The starting design is an antibody Fv modelled against a plasmid stabilization protein from Pseudomonadota, with its heavy-chain and light-chain loops gathered around the target's N-terminal strand.

Target sequence: MPRLIVTEGAAKGLERCRRFLSDKDPQVARRAAQAIERQFARLEESPEVGRPFPDLPELRVLIIEFGDSGYVALYRYERADDTAYVLAFRHQKEAGY

Starting design: VH: EVQLVESGGGLVQPGGSLRLSCAASGFTIDKKELSWVRQAPGKGLEWVSVITAEGTPKYADSVKGRFTISRHNSKNTLYLQMNSLRAEDTAVYYCARQIGHKIVWGQGTTVTVSS VL: DIVMTQSPSFLSASVGDRVTITCRASQGISKYLAWYQQKPGKAPKLLIYAASRLQSGVPSRFSGSGSGTEFTLTISSLQPEDFATYYCQQSSWGPTWTFGQGTKLEIK

Backbone model:
């Protein structure tokens, strides 16, 4: 069973997203955290579930739907470690925030 | 088949230094997460240090500033440099690698810090 | 940092008994908890990972349960070879590990 590691880059993105929602509505932030956790659990079962990142086939993208939008997790699966490393995390519209 | 063999343990005086080695076989250590865990006599397991796949070292508070973890890729060997040793550092030191949720352990090397 | 607290620290039981060992985390760790068995002079052996998943080759009398902050290892019918020290270990989504202080199980 694959392990999941949230790197510092992804952890910063997760905290940024959590803080944004928590400032508006803590209950929504909690539901978003649960949605993210469920999708991260999929990586621990099937690390290939994300879509390949263009031009860098070792990287994959996991789309996490939530409400009218969602989140994007960039990750890499290392077979030698049996570990998915989540490298970055952002809201789907973060560039348009 | 992944194997880890520790060496370099021994008797050292308080304030002394010692370098532990962990020779890896069955994989290359470059860009791999590798850890040290110790167990004092009659005591439990204590995580000591990790070098992450990205190469970032992390340490338990009890050894921060005194111990340094590193990899030597051409020798396929992980090191733990231990400086300013104290009596409470006396333990069996294990090298360990996590693959998924499973930890592969070495057999350990004994460090004794005594006057 | 996450502190793992095991109880009891010491347990004495007879062959055939059902025993339980509890591990509590100082903050939520979801299901990211493993149970290890260690016999004197040996490296620890994995029994349970992801709170409840039995490692291959481990007897089915071992089981794990829990999530969040409270976790339990159960041995349904204690055997003579189960004399050992048991450790819980967490390695959530970070690279650092934390072990419980251990539970020494003696067979009467």
């Amino acid at each position: 069973m694959p392990r999941l590691i949230v790197t510092e880059g992804a952890a910063k993105g997760l905290e940024r997203c959590r803080r944004f929602l928590s400032d508006k509505d803590p209950q929504v932030a909690r539901r978003a955290a649960q949605a993210i956790e469920r999708q991260f659990a999929r990586l621990e079962e099937s690390p290939e579930v994300g879509r390949p990142f263009p031009d860098l086939p070792e990287l994959r993208v996991l789309i996490i739907e939530f409400g009218d939008s969602g989140y994007v997790a960039l990750y890499r699966y290392e077979r030698a470690d049996d570990t998915a490393y989540v490298l970055a995390f952002r809201h789907q519209k973060e560039a348009g925030y | 088949e992944v194997q880890l063999v520790e060496s370099g343990g021994g008797l050292v005086q308080p304030g002394g230094s010692l370098r532990l080695s962990c020779a890896a076989s069955g994989f290359t250590i470059d860009k791999k997460e590798l850890s040290w865990v110790r167990q004092a006599p009659g005591k439990g397991l204590e995580w000591v240090s990790v070098i992450t796949a990205e190469g970032t070292p992390k340490y338990a508070d009890s050894v921060k500033g005194r111990f340094t973890i590193s990899r030597h890729n051409s020798k396929n060997t992980l090191y733990l440099q231990m400086n300013s040793l104290r009596a409470e550092d006396t333990a069996v030191y294990y090298c360990a690698r996590q693959i998924g949720h499973k930890i592969v352990w070495g057999q350990g090397t004994t460090v004794t810090v005594s006057s | 940092d996450i502190v793992m607290t095991q109880s009891p620290s010491f347990l004495s039981a007879s062959v055939g008994d059902r025993v339980t060992i509890t591990c509590r985390a100082s903050q939520g760790i979801s299901k990211y908890l493993a149970w290890y068995q260690q016999k004197p002079g040996k490296a620890p052996k994995l029994l349970i990972y992801a709170a409840s998943r039995l490692q291959s080759g481990v007897p089915s009398r071992f089981s794990g349960s829990g999530s969040g902050t409270e976790f339990t290892l159960t041995i349904s019918s204690l055997q003579p070879e189960d004399f050992a020290t048991y450790y819980c270990q967490q390695s959530s989504w970070g690279p650092t590990w934390t072990f419980g202080q251990g539970t020494k199980l003696e067979i009467k």

Numbering is sequential along each chain. Heavy-chain Glu33, Lys58 and Arg97 form salt bridges with target Arg3, Glu8 and Asp81, respectively. Light-chain Lys31 and Tyr32 meet target Glu44, while light-chain Trp93 covers target Leu4, Val6, Glu37 and Phe40. Every structure, and every gain or loss of binding, comes from computation rather than measurement.

What does heavy-chain G55I + light-chain S91D + S92Y do? Gly55 and Ser91 have no steady target contact, and Ser92 grazes target Leu4. Predicted affinity rises, making this the best design so far. Ile55 rests on target Thr7, Asp91 forms a salt bridge with target Arg3, and Tyr92 brushes target Glu37. The new charge pair plausibly helps, but no substitution can be credited alone.

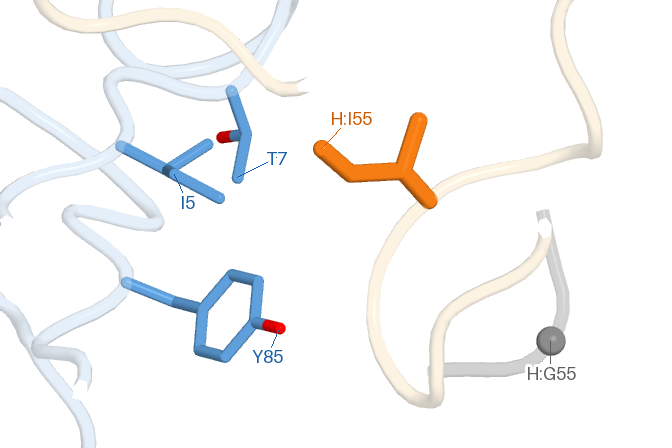
Heavy-chain G55I near target Ile5, Thr7 and Tyr85, with the old binder laid onto the new pose, the old side chain gray, the new one orange and target residues blue. Dashes in these pictures mark polar contacts in a single prediction; the text follows the consensus of the predictions, so the two can differ.

How does heavy-chain K32N + Q98N fare? Lys32 lies against target Ala80, and Gln98 leans on and hydrogen-bonds to target Arg3. The design ranks far worse and is dropped. It yields no reliable pose, so the contacts cannot explain the result.

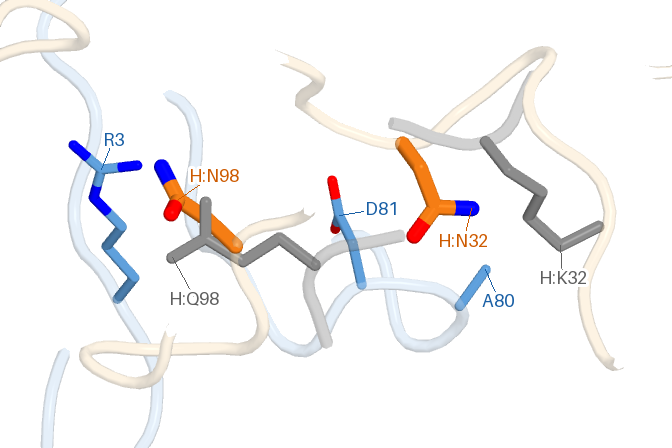
Heavy-chain K32N + Q98N with target Arg3, Ala80 and Asp81.

What follows from heavy-chain I99Q? Ile99 only skims target Ala80, Asp81 and Asp82. The substitution is expected to reduce affinity, so Ile99 stays. Gln99 hydrogen-bonds to the target's Ala80 backbone and contacts its Asp81, while light-chain Ala50 loses target Met1. The new bond may not repay the cost of taking a polar amide out of water.

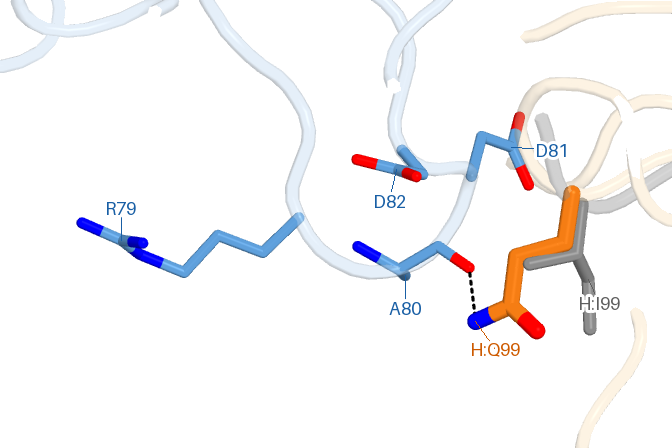
Heavy-chain I99Q beside target Arg79, Ala80, Asp81 and Asp82.

What about heavy-chain K32R + light-chain W97L? Lys32 contacts target Ala80, and Trp97 just reaches target Arg3. Predicted binding is improved, and both substitutions are carried forward. Arg32 adds salt bridges to target Glu78 and Asp81, while Leu97 remains marginal. Arginine's broad charged group probably suits this acidic patch, though its effect is not isolated.

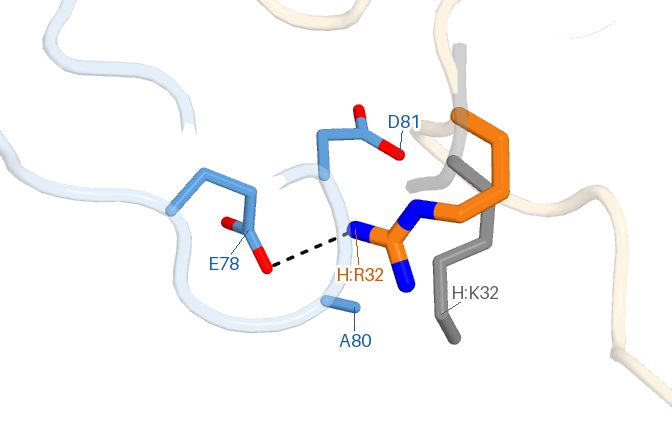
Heavy-chain K32R with target Glu78, Ala80 and Asp81.

How does light-chain W93Y compare? Trp93 covers target Leu4, Val6, Glu37 and Phe40 and shares a backbone hydrogen bond with that valine. The substitution is predicted to be advantageous and gives the best design so far. The pose shifts, placing Tyr93 against target Val6 and Ala11. Light-chain Lys31 regains its salt bridge to target Glu44, and heavy-chain Glu33 hydrogen-bonds to target Tyr85, although heavy-chain Arg32 loses its salt bridges. The smaller ring may let the whole interface settle more favorably.

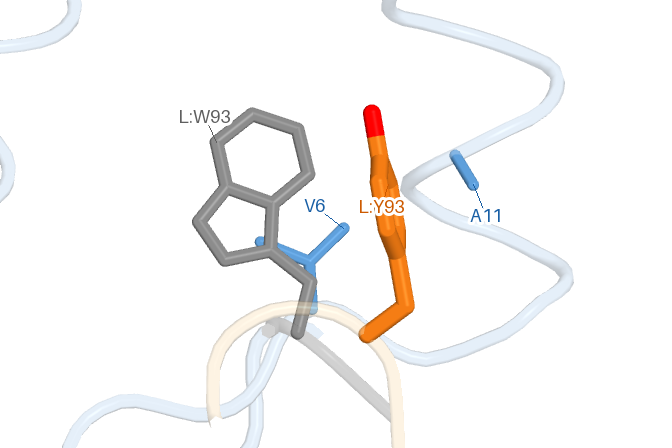
Light-chain W93Y with target Val6 and Ala11, the old binder laid onto the new pose.

What happens with light-chain G94L? Gly94 makes a backbone hydrogen bond with target Val6. Predicted affinity falls, and glycine is retained. Leu94 preserves the bond and adds contact with target Ile5, so the contacts do not account for the loss. The loop may need glycine's backbone freedom.

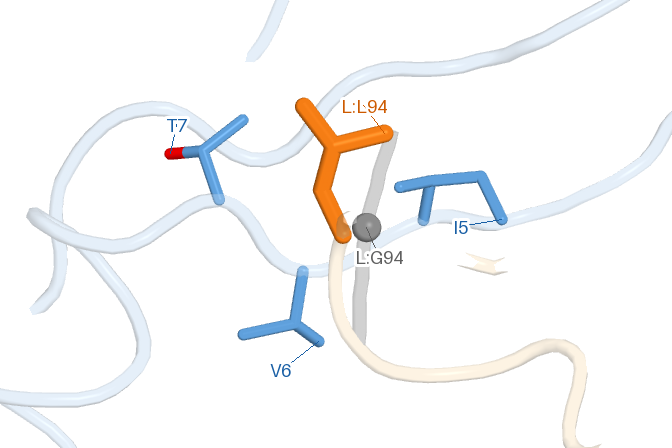
Light-chain G94L beside target Ile5, Val6 and Thr7.

Where does heavy-chain A53I + light-chain Y32F lead? Ala53 grazes target Glu78, while Tyr32 lies against and hydrogen-bonds to target Glu44. Predicted binding is greatly reduced, and neither substitution is kept. Phe32 retains the contact but cannot make the bond. Ile53 meets target Glu78, which heavy-chain Glu54 now also approaches. Either the missing hydroxyl or repulsion between the glutamates could be responsible.

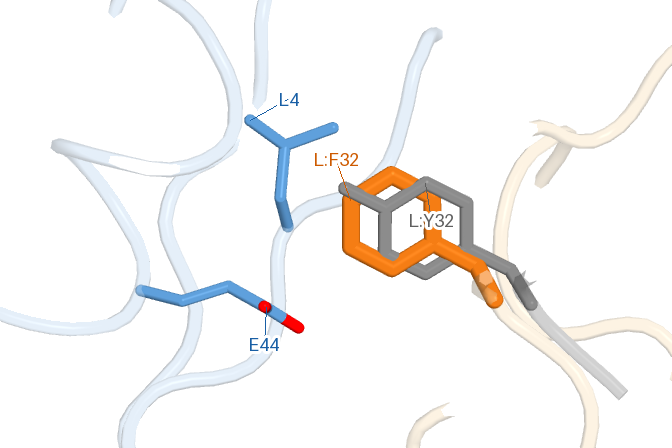
Light-chain Y32F with target Leu4 and Glu44.

What is the effect of light-chain K31T? Lys31 forms a salt bridge with target Glu44. The design ranks worse, so lysine stays. Short, neutral Thr31 finds no lasting contact, suggesting that this position needs reach and positive charge.

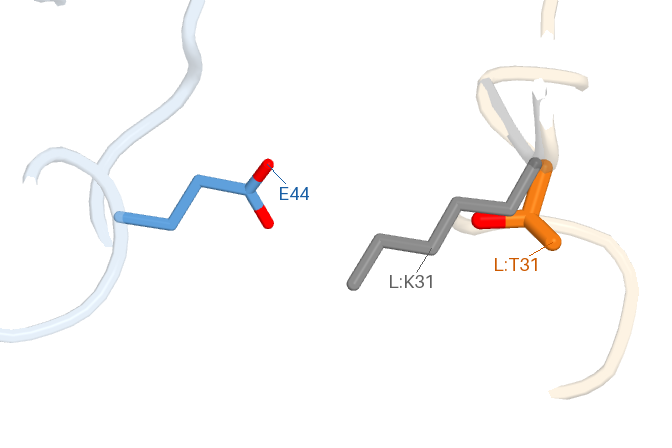
Light-chain K31T with target Glu44.

How does heavy-chain R32K + light-chain R53K + Y92S turn out? Arg32 contacts target Ala80, and Arg53 target Met1. Tyr92 now lies on target Leu4 and Val6, with a backbone hydrogen bond to the latter. Predicted affinity falls sharply, and the design is discarded. Lys32 keeps its contact, Lys53 only brushes its partner, and Ser92 disengages. Salt bridges to target Glu8 and Glu44 also vanish. Removing the ring from a hydrophobic surface is a likely, but unisolated, cause.

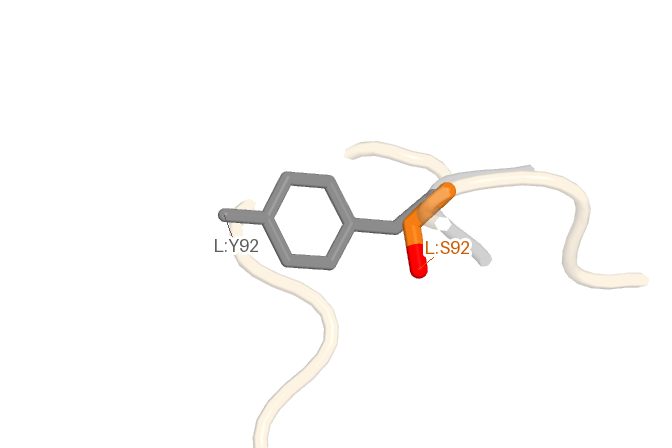
Light-chain Y92S, the old binder laid onto the new pose, with no target residue close enough to be drawn.

What does light-chain P95A bring? Pro95 lightly touches target Ile5 and Tyr85. The substitution is predicted to be severely damaging and is rejected. Ala95 skims target Arg3 and Ile5, and heavy-chain Arg32 even recovers its salt bridges. The contacts offer little explanation, but proline's rigidity may hold the loop in shape.

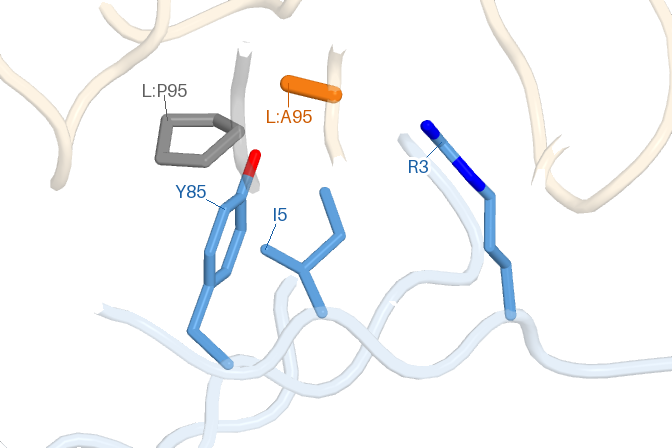
Light-chain P95A near target Arg3, Ile5 and Tyr85.

What comes of heavy-chain E33P + light-chain K31S + R53S? Glu33 forms a salt bridge with target Arg3 and hydrogen bonds with target Tyr85 and Asp81, the latter involving backbone. Lys31 pairs with target Glu44, and Arg53 contacts target Met1. The design ranks far worse and is set aside. Pro33 merely rests on target Asp81, both serines lose contact, and heavy-chain Gly100 loses its backbone bond to that aspartate. The losses probably add up.

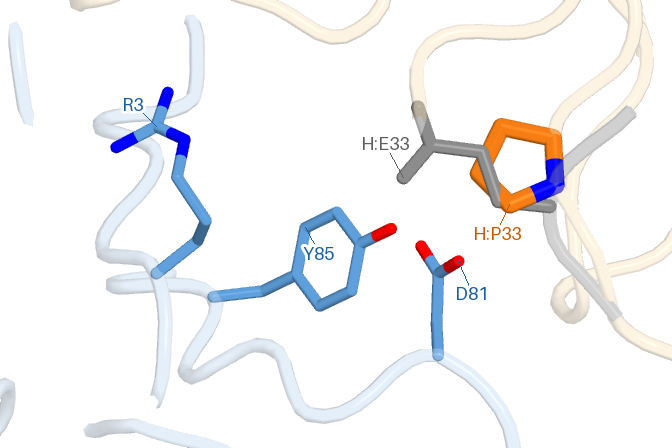
Heavy-chain E33P with target Arg3, Asp81 and Tyr85.

And heavy-chain E33D + light-chain S30N + D91R? Glu33 and Asp91 both form salt bridges with target Arg3, and Ser30 grazes target Glu37. The combination is expected to reduce affinity greatly and is not adopted. Asp33 preserves the glutamate's polar bonds, and Asn30 settles against target Glu37. Arg91 loses the salt bridge and only skims target Leu4 and Ile5, making charge reversal the leading suspect.

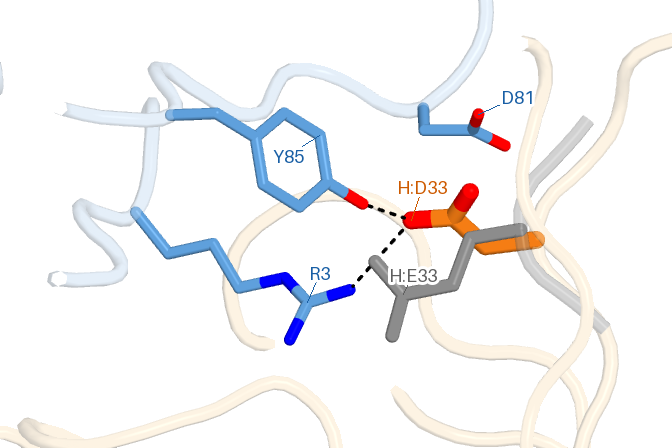
Heavy-chain E33D with target Arg3, Asp81 and Tyr85.

How does light-chain Y49W + Y92W + Y93R perform? Tyr49 brushes target Met1, Tyr92 covers target Leu4 and Val6, and Tyr93 contacts target Val6 and Ala11. Predicted binding is essentially unchanged, so the best design so far stands. In a shifted pose, Trp49 lies on target Met1 and Trp92 only grazes target Glu44. Arg93 lies along target Leu4 and Phe40 and forms salt bridges with target Glu37 and Glu44, while light-chain Lys31 loses its own. Gains and losses seem to cancel.

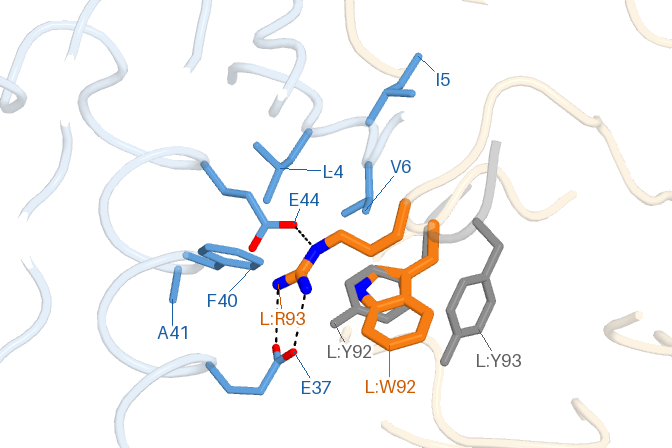
Light-chain Y92W + Y93R near target Leu4, Val6, Glu37, Phe40 and Glu44, the old binder laid onto the new pose.

What results from light-chain D91S + Y93L? Asp91 pairs with target Arg3, and Tyr93 contacts target Val6 and Ala11. Predicted affinity falls steeply, and both substitutions are dropped. Ser91 replaces the salt bridge with a hydrogen bond involving backbone. Leu93 contacts target Leu4 and bonds to the target's Val6 backbone, while light-chain Lys31 loses target Glu44. The missing charge pairs may explain the decline.

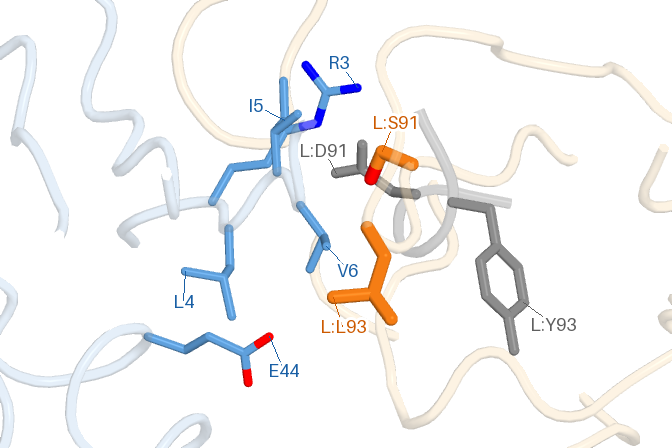
Light-chain D91S + Y93L near target Arg3, Leu4, Val6 and Glu44, the old binder laid onto the new pose.

What does light-chain Y92F change? Tyr92 covers target Leu4 and Val6 and shares a backbone bond with the valine. The substitution is predicted to be tolerated, with no clear gain, so tyrosine stays. Phe92 keeps these interactions and also reaches target Phe40, suggesting that the hydroxyl is dispensable.

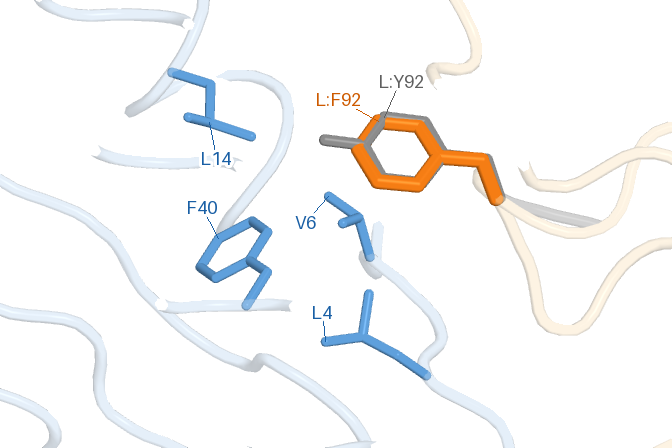
Light-chain Y92F among target Leu4, Val6, Leu14 and Phe40.

How does heavy-chain R32I + H101D + light-chain D91Q fare? Arg32 contacts target Ala80, and Asp91 pairs with target Arg3. His101 lies against target Met1 and Arg3 and hydrogen-bonds to the target's Pro2 backbone. The design ranks far worse and is abandoned. Ile32 keeps its contact, Asp101 makes only a backbone bond with target Met1, and Gln91 just skims target Leu4 and Ile5. Heavy-chain Arg97 also loses its salt bridge to target Asp81. A weaker hold around target Arg3 probably contributes.

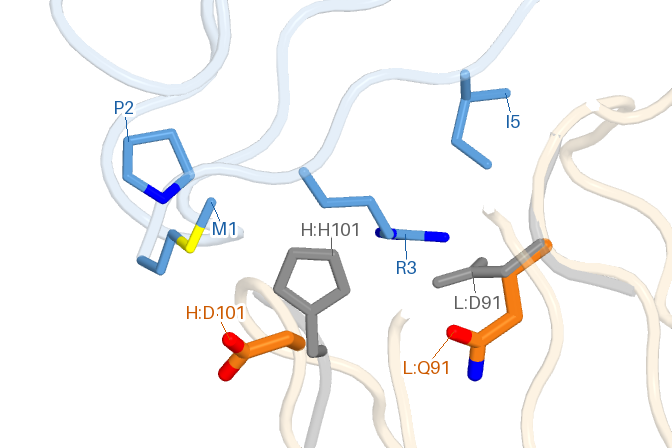
Heavy-chain H101D + light-chain D91Q near target Met1, Pro2, Arg3 and Ile5.

The best design overall carries heavy-chain K32R + G55I and light-chain S91D + S92Y + W93Y + W97L. It ranks far better than the start, and its interface is predicted with confidence.

Final design: VH: EVQLVESGGGLVQPGGSLRLSCAASGFTIDKRELSWVRQAPGKGLEWVSVITAEITPKYADSVKGRFTISRHNSKNTLYLQMNSLRAEDTAVYYCARQIGHKIVWGQGTTVTVSS VL: DIVMTQSPSFLSASVGDRVTITCRASQGISKYLAWYQQKPGKAPKLLIYAASRLQSGVPSRFSGSGSGTEFTLTISSLQPEDFATYYCQQDYYGPTLTFGQGTKLEIK

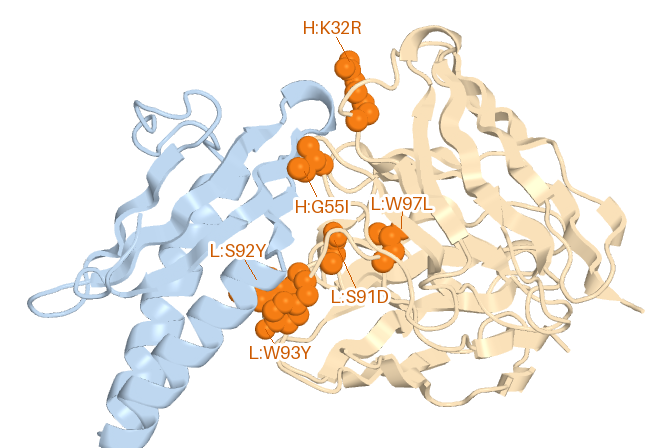
The whole final complex, with the target pale blue, the binder pale orange and side chains that differ from the start as orange spheres.

The predictions favor acidic side chains at heavy-chain 33 and light-chain 91 around target Arg3, with heavy-chain Gln98 and His101 alongside. Every design that removes light-chain Asp91 ranks far worse, though always with other substitutions. The target's acidic residues suit long basic partners: light-chain Lys31 for Glu44, heavy-chain Lys58 for Glu8 and heavy-chain Arg97 for Asp81. Light-chain Tyr32 adds a hydroxyl for target Glu44.

For the hydrophobic surface around target Leu4 and Val6, the predictions favor tyrosine or phenylalanine at light-chain 92 and tyrosine over tryptophan at 93, followed by Gly94 and Pro95, which probably shape the loop. They argue against replacing that glycine or proline, putting glutamine at heavy-chain 99, or removing the charges that face target Arg3 and Glu44, even when new contacts appear in exchange.